Nanobody substitutions at the interface with a DUF7668 protein

The starting design is a 122-residue nanobody modelled against a DUF7668 domain-containing protein from Lachnospiraceae, with all three of its complementarity-determining regions (CDRs) touching the target. All structures and binding effects described here are predicted, and none is measured.

Target sequence: MLEELINLCKKVVRCLVEDNFSCLEQDNALSRVSEEDIKRVLKDYGGLISILPDEAFATNAFEVYRYNDNSGYSIDLDLWINNTRSDLTLKLDVKTDDCNKILSYRILDILVM

Starting design: QVQLQESGGGLVQAGGSLRLSCAASGNNVRPLTMGWYRQAPGKEREFVASISRGGDTEYADSVKGRFTISRDNAKNTVYLQMNSLKPEDTAVYYCAVKTSHGSLYSESEYYWGQGTQVTVSS

A model of the two together, with the target as the first chain:
């Protein structure tokens, strides 16, 4: 399960780095926050969002919380700006089935933590 | 509720240097863009310099090469190093801070300091 969540995070960040919001729209990931909201936060923060290095998934940079009803996971992941770990955090909402397979996901927020 | 505390102003001879500081404090303060504006008597407030949380800088043409903006995110503090000062730099310098309320759904708000006087004598 953890490897699948890591790969999901890498996909989401790659979409942001490539300015490829169609990737996220296709996944229905923008139902809570819009492309415009995300672009505004990234512009206001400044710098350039970067591809995640392997160390991006270190203990305190990547936190996974299982929902109490076992319906999925909440993810907090620190983004990388100018190839450096930042205090700008991506929050994801992930839904899973009874076999713990990813059904869907959405971006909950991007904020300074 | 955000408080801005400017310091470092004063009287200096032309060609001299000063360093301004502005510390932002308050509950849940997360500064995004921090910067400086100035206002000379009888003139409109004008942009001097800004720095984003991610490190992007911008300068007014009149200060490029003489002023350097920097920040310390751990202290929520922005600095303006002013070198090669001229009498026309004489003004009240105001700290300006854009901060978020911690969510994409919240609009960012701008806050202004009380100002610190910079006087450059010939």
């Amino acid at each position: 399960m953890l490897e699948e969540l890591i790969n999901l995070c890498k996909k989401v960040v790659r979409c942001l780095v490539e300015d490829n919001f169609s990737c996220l729209e296709q996944d229905n990931a923008l139902s809570r926050v819009s492309e415009e909201d995300i672009k505004r936060v990234l512009k206001d923060y400044g710098g350039l969002i970067s591809i995640l290095p392997d160390e991006a998934f270190a203990t305190n940079a990547f936190e996974v919380y299982r929902y109490n009803d076992n319906s999925g996971y909440s993810i907090d992941l620190d983004l990388w700006i100018n190839n450096t770990r930042s205090d700008l955090t991506l929050k994801l909402d992930v839904k899973t089935d009874d076999c713990n397979k990813i059904l869907s996901y959405r971006i909950l927020d991007i904020l300074v933590m | 509720q955000v408080q801005l505390q400017e310091s470092g102003g004063g009287l200096v001879q032309a060609g001299g240097s000063l360093r301004l500081s502005c510390a932002a404090s308050g509950n849940n303060v997360r500064p995004l863009t921090m910067g400086w504006y100035r206002q000379a008597p009888g003139k409109e407030r004008e942009f001097v310099a800004s720095i984003s949380r991610g490190g992007d800088t911008e300068y007014a043409d009149s200060v490029k090469g003489r002023f350097t903006i920097s920040r310390d995110n751990a202290k929520n503090t922005v600095y303006l190093q002013m070198n090669s000062l001229k009498p026309e730099d004489t003004a009240v310098y105001y700290c300006a801070v854009k901060t978020s309320h911690g969510s994409l759904y919240s609009e960012s708000e701008y806050y202004w300091g009380q100002g610190t006087q910079v006087t450059v004598s010939s």

Numbering is sequential along each chain. In the binder's CDR1, Arg30 rests on target Val112. CDR2 lies along target Tyr45 to Gly47 and reaches Asp87, while CDR3 meets the helix bearing target Arg40, Val41 and Asp44, together with nearby Arg32, Val33 and Asp109. Every substitution is made in the binder, on the current lead, which is initially the starting design.

1. K98P replaces a CDR3 lysine that forms a salt bridge with target Asp44. The design underperforms the current lead in silico and cannot be placed reliably on the target. Loss of the charge pair is a plausible cause, although proline may also distort the loop.

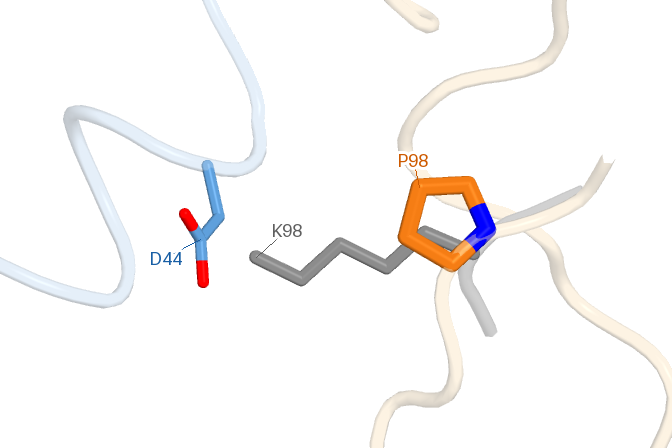
K98P near target Asp44, overlaid on the earlier pose, with the old side chain gray, the new one orange and target residues blue. The close-ups each come from a single predicted structure, whose polar contacts are dashed; the text follows the consensus of the predictions, so the two can differ.

2. R53Y alters a CDR2 arginine that pairs with target Asp87, lies against Tyr45 and Val112, and shares a backbone hydrogen bond with Tyr45. In silico, the variant underperforms. Its binding mode is uncertain, but tyrosine cannot supply the positive charge that complements Asp87.

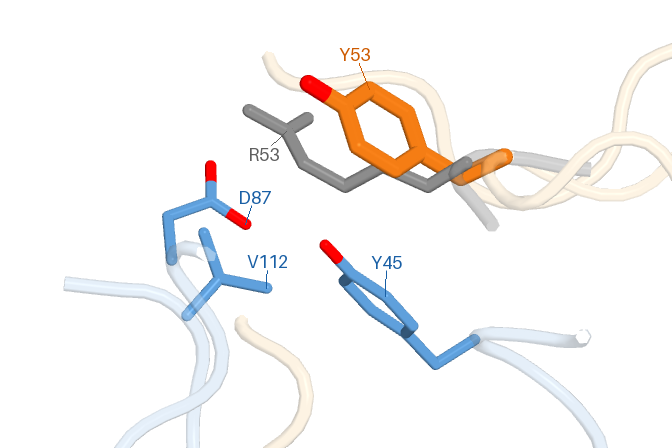
R53Y with target Tyr45, Asp87 and Val112.

3. D56L exchanges a CDR2 aspartate that touches target Gly46 and hydrogen-bonds to the Gly47 backbone. The result underperforms computationally, and no dependable arrangement emerges. A hydrocarbon side chain probably suits this polar stretch of backbone poorly.

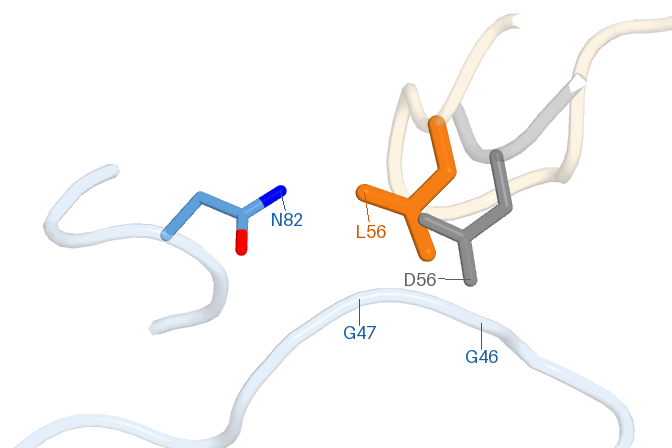
D56L with target Gly46, Gly47 and Asn82.

4. R53L puts leucine in place of the arginine contacting target Tyr45, Asp87 and Val112. This design underperforms in silico, with its position on the target unresolved. Nonpolar contact alone seems unable to replace arginine's reach and charge.

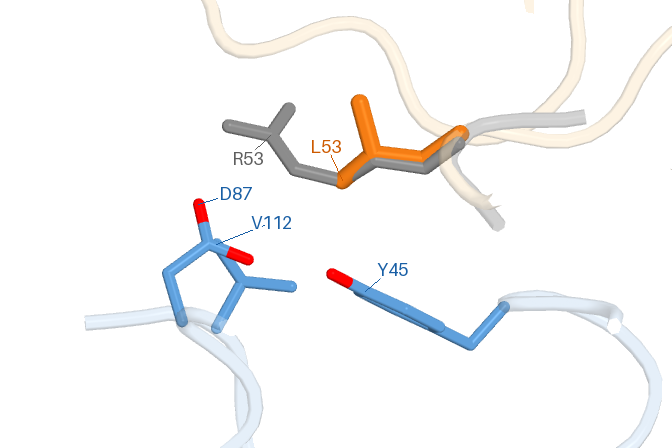
R53L with target Tyr45, Asp87 and Val112.

5. G54A adds a methyl group to a CDR2 glycine whose backbone hydrogen-bonds to that of target Tyr45. The design outperforms the current lead in silico and takes its place. Ala54 keeps the bond and adds packing against target Tyr45 and Gly46, probably filling a small gap. Elsewhere, binder Thr33 gains a hydrogen bond to the target's Asp44 backbone and the binder's Ser103 backbone bonds to target Asp109, while binder Asp56 loses contact with Gly46.

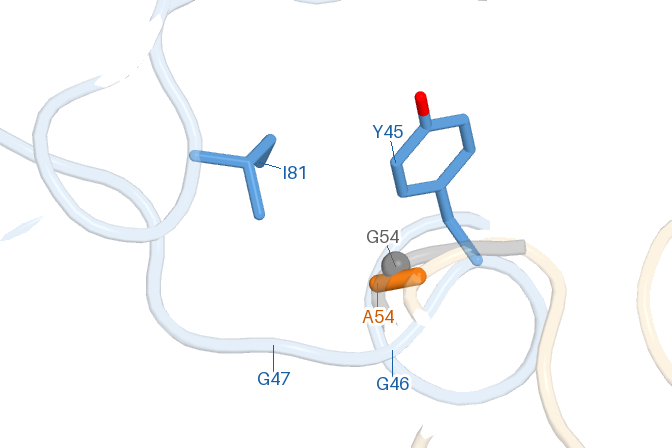
G54A with target Tyr45, Gly46, Gly47 and Ile81.

6. S52F and L104V enter together. In the current lead, Ser52 of CDR2 only grazes target Asp44 to Gly46, and Leu104 of CDR3 rests on target Arg32 and Val33. The pair outperforms in silico, and both are carried forward. Phe52 covers target Lys43 to Gly46, while Val104 contacts target Val33, Asp37, Val41 and Asp109 and bonds through its backbone to Arg40 and Asp109. The broad aromatic contact may help, but neither substitution can be credited separately.

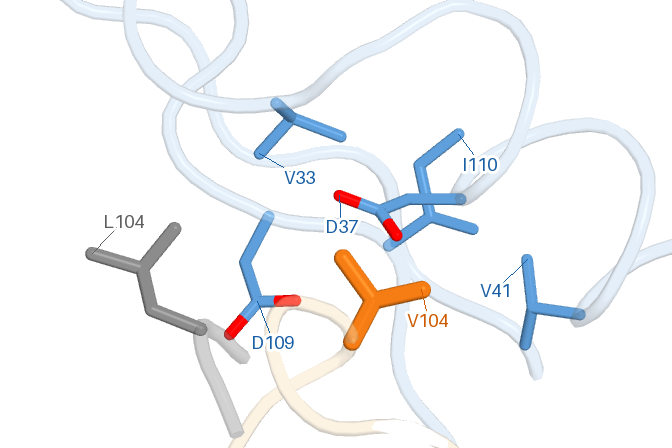
L104V with target Val33, Asp37, Val41, Asp109 and Ile110, the old binder overlaid on the new pose.

7. R53K and S100A change the arginine contacting target Tyr45, Asp87 and Val112, and a CDR3 serine that brushes target Leu111. The design underperforms by a wide margin in silico. Lys53 preserves the salt bridge and the Tyr45 contacts but loses Val112, and Ala100 has no consistent partner. Charge alone may be insufficient at position 53, although either substitution could be responsible.

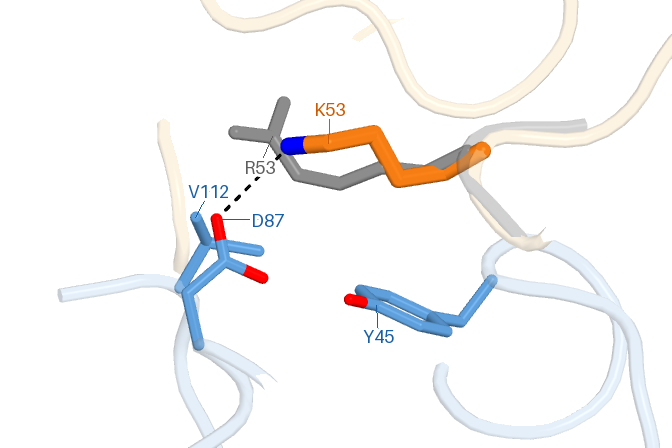
R53K with target Tyr45, Asp87 and Val112.

8. E107F replaces a CDR3 glutamate in marginal contact with target Arg40. Predicted performance is essentially unchanged, and the current lead stays. Phe107 finds no lasting contact, suggesting that this position contributes little to the interface.

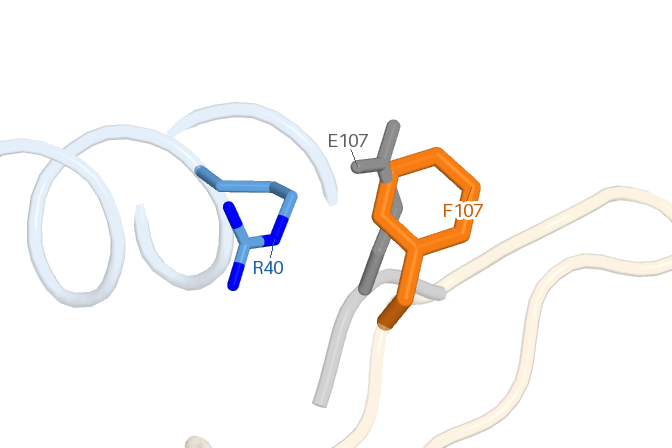
E107F with target Arg40.

9. L32D introduces an acid at a CDR1 leucine that lies against target Asp44. In silico, it underperforms heavily. Asp32 still touches Asp44, bringing like charges together, so repulsion is the likely cause. Binder Ser108 gains a hydrogen bond to Asp44, but binder Thr33 and Phe52 lose their contacts with that residue.

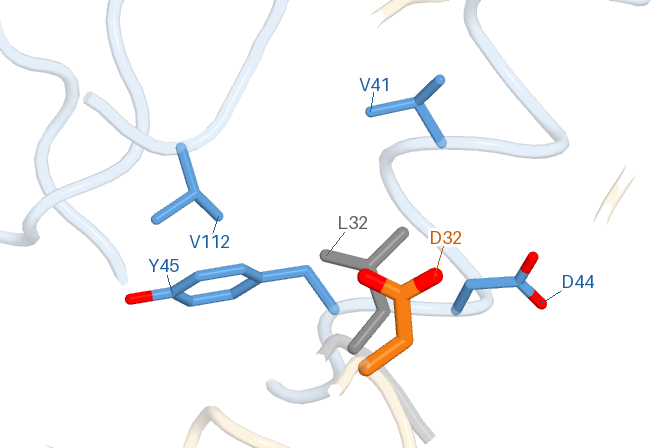
L32D with target Val41, Asp44, Tyr45 and Val112.

10. L32E substitutes a longer acid for the same leucine beside target Asp44. This design also falls far below the current lead in silico. Glu32 remains against Asp44, and binder Arg30 gains contact with target Met113. Both acids thus appear ill-suited to replacing a nonpolar residue next to a carboxylate.

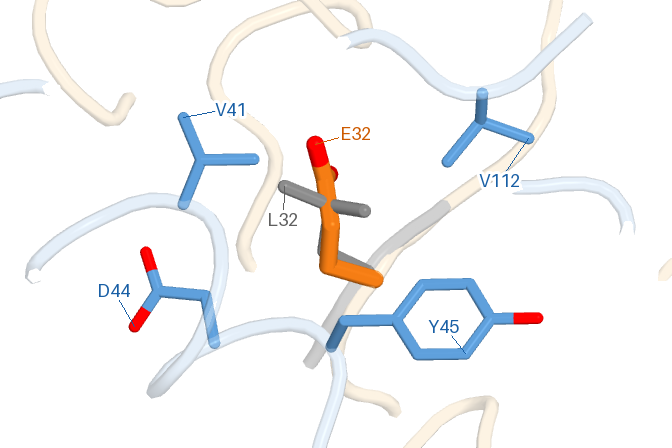
L32E with target Val41, Asp44, Tyr45 and Val112.

11. S103E alters a CDR3 serine that only skims target Asp109 in the current lead. The design performs comparably in silico and is not retained. Glu103 likewise makes little contact, which may explain why its charge carries no evident penalty.

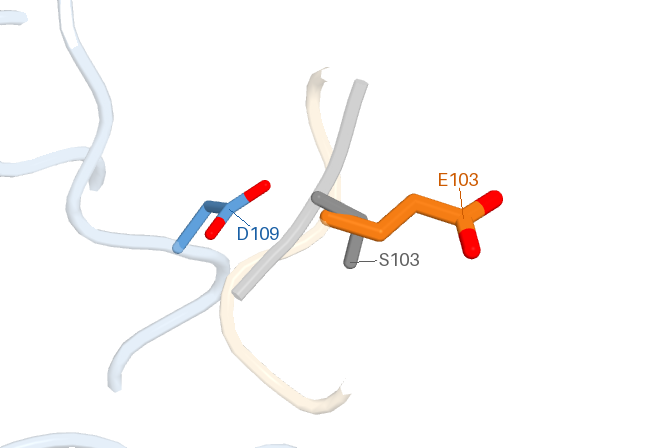
S103E with target Asp109.

12. S106W enlarges a CDR3 serine whose backbone hydrogen-bonds to target Arg40. The computed outcome is about level, leaving the current lead in place. Trp106 loses the bond and scarcely reaches Arg40, while binder Ser108 gains contact with that arginine, perhaps in compensation.

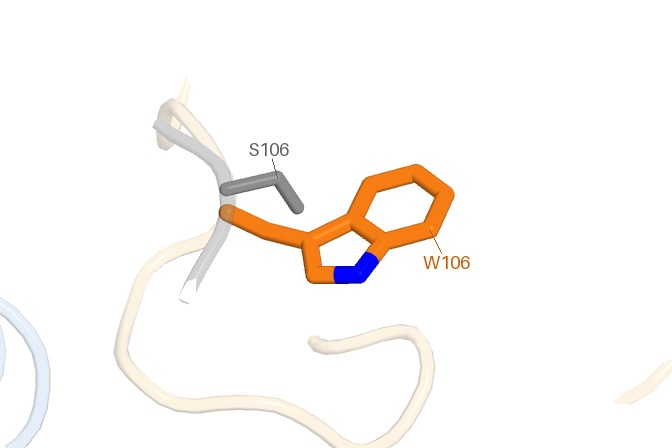
S106W, with no target residue near enough to be drawn.

13. F52Y adds a hydroxyl to the ring lying across target Lys43 to Gly46. The variant outperforms in silico and becomes the current lead. Tyr52 touches the same residues, so the contacts do not explain the gain. A more polar ring may simply suit this polar surface.

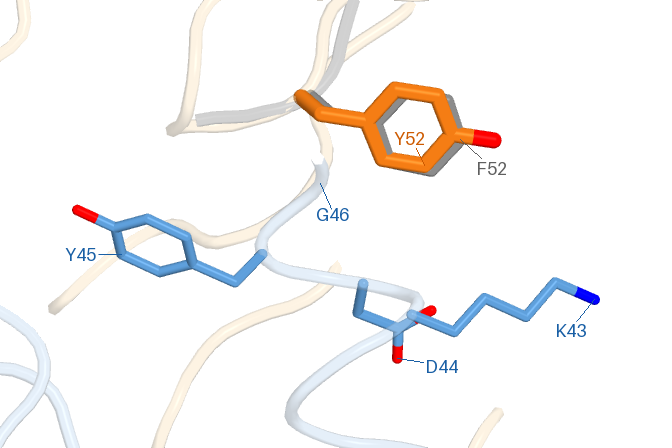
F52Y with target Lys43, Asp44, Tyr45 and Gly46.

14. A54Y replaces the alanine that touches target Tyr45 and Gly46 and bonds to the Tyr45 backbone. The design underperforms markedly in silico. Tyr54 reaches target Tyr45, Gly47 and Ile81, but the backbone bond disappears, as does the contact between binder Tyr52 and Tyr45. The large ring probably displaces CDR2 from its close fit.

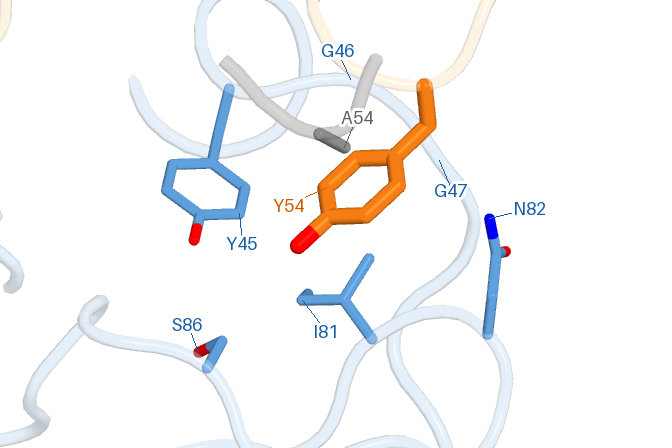
A54Y with target Tyr45, Gly46, Gly47 and Ile81.

15. S100G removes a serine side chain at the fringe of target Leu111 and Val112. In silico, this design underperforms. Gly100 makes no persistent contact, and binder Tyr52 and Asp56 lose their packing against target Lys43 and Gly46, respectively. Glycine may loosen CDR3 enough to shift the wider interface.

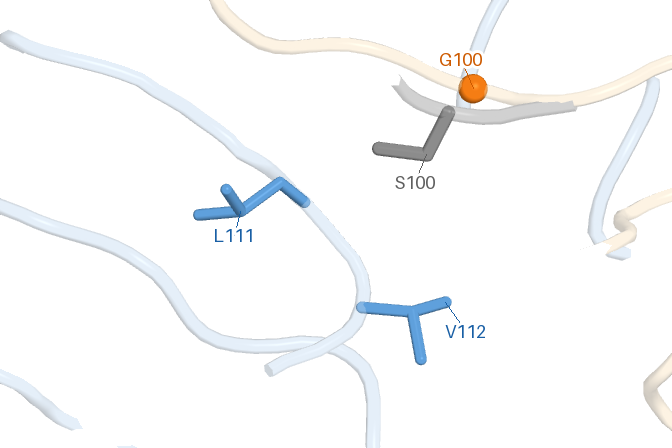
S100G with target Leu111 and Val112.

16. R53V and S103R replace the arginine engaging target Tyr45, Asp87 and Val112, and a serine whose backbone now bonds to target Asp109. The combination underperforms severely in silico and yields no trustworthy placement. Losing Arg53 is a plausible cause given designs 2 and 4, but the effect of Arg103 is not isolated.

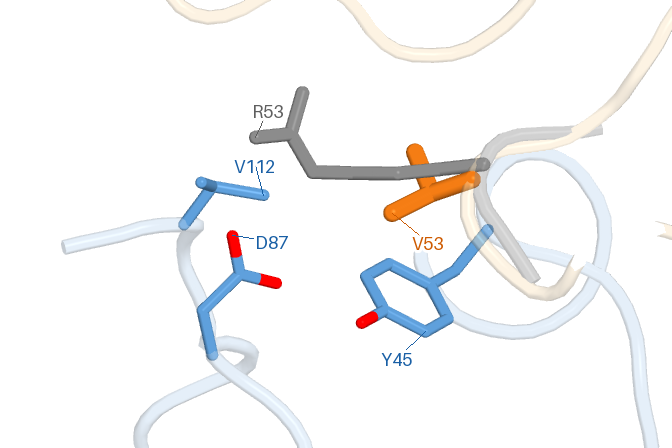
R53V with target Tyr45, Asp87 and Val112.

17. S100G is paired with V104L. Ser100 lightly touches target Leu111 and Val112, while Val104 now contacts target Val33 and bonds through its backbone to Asp109. The design underperforms the current lead in silico. Gly100 has no stable partner, whereas Leu104 spreads over target Val33, Asp37, Ile38, Val41, Asp109 and Ile110. Since S100G also underperforms alone, glycine may account for the result, which leucine's broader contact does not reverse.

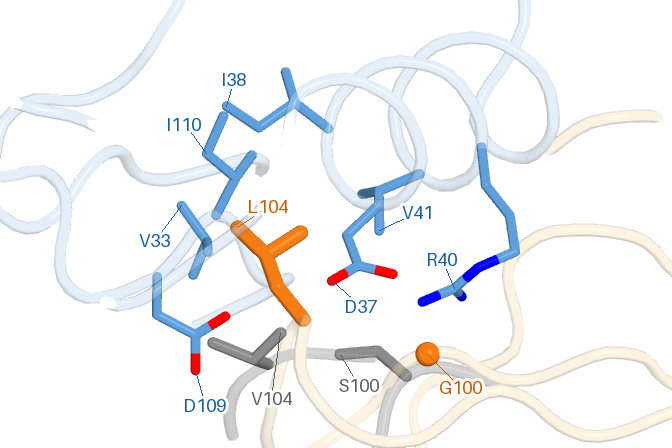
V104L and S100G with target Val33, Asp37, Ile38, Arg40, Val41, Asp109 and Ile110.

18. D56Q substitutes a neutral amide for the aspartate touching target Gly46 and bonding to the Gly47 backbone. Computationally, it underperforms. Gln56 keeps the bond but loses Gly46, while binder Val104 and Tyr105 gain hydrogen bonds to target Arg40 and Arg32, respectively. Together with D56L, this suggests that aspartate's charge or compact polar shape matters beyond the hydrogen bond.

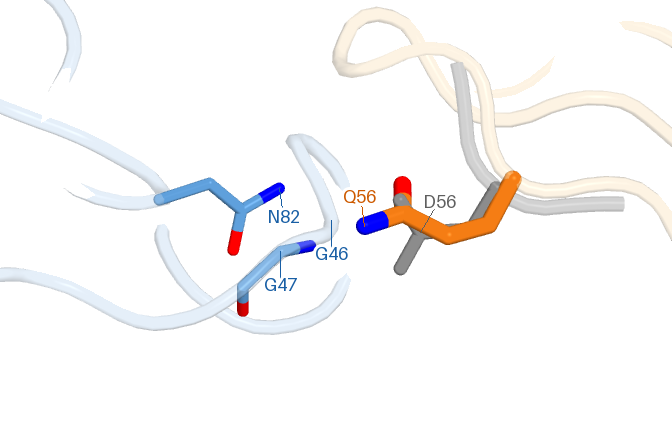
D56Q with target Gly46, Gly47 and Asn82.

19. A54Q lengthens the side chain seated against target Tyr45 and Gly46. The design greatly underperforms in silico. Gln54 retains the backbone bond to Tyr45 and extends to target Gly47, but binder Asp56 loses its hold on Gly46 and Gly47. As with tyrosine, crowding is the likely explanation.

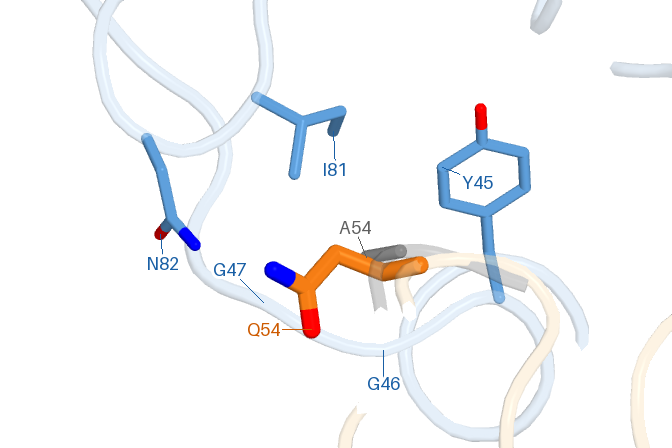
A54Q with target Tyr45, Gly46, Gly47, Ile81 and Asn82.

The best design overall is design 13, which carries S52Y, G54A and L104V relative to the start. It far outperforms the starting design in silico, and its interface is predicted with confidence.

Final design: QVQLQESGGGLVQAGGSLRLSCAASGNNVRPLTMGWYRQAPGKEREFVASIYRAGDTEYADSVKGRFTISRDNAKNTVYLQMNSLKPEDTAVYYCAVKTSHGSVYSESEYYWGQGTQVTVSS

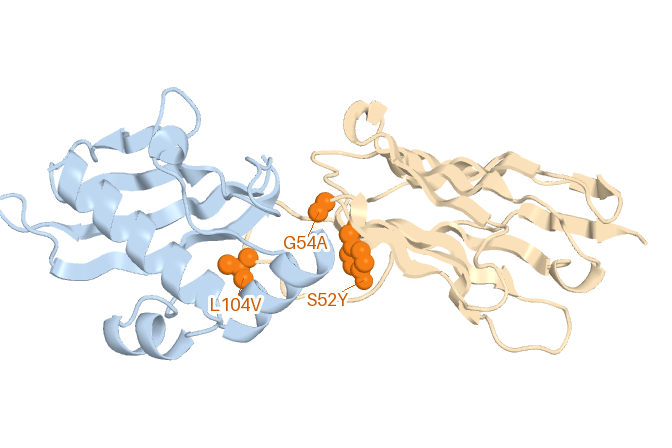
The final complex, with the target pale blue, the binder pale orange and side chains that differ from the start shown as orange spheres.

The predictions favor a binder whose CDR2 fits closely along target Lys43 to Gly47. Position 52 covers this stretch with an aromatic ring, tyrosine being preferred to phenylalanine. Position 53 is best served by arginine, which combines a salt bridge to target Asp87 with packing against Tyr45 and Val112. At position 54, alanine is favored over both glycine and larger residues, and at position 56 aspartate is the preferred partner for the target's Gly47 backbone.

Around target Asp44, the models favor nonpolar Leu32 and positively charged Lys98 in the binder, with Thr33 bonding to the target backbone. The binder's CDR3 adds nonpolar contacts from Val104 to target Val33 and from Tyr105 to target Arg40 and Val41, along with backbone hydrogen bonds to Asp109 and Arg40, although valine's advantage over leucine is never isolated. The single substitutions at binder positions 103, 106 and 107 make little difference. For predicted binding, the changes to avoid are an acid at 32, bulk at 54, proline at 98, glycine at 100, and replacement of Arg53 or Asp56.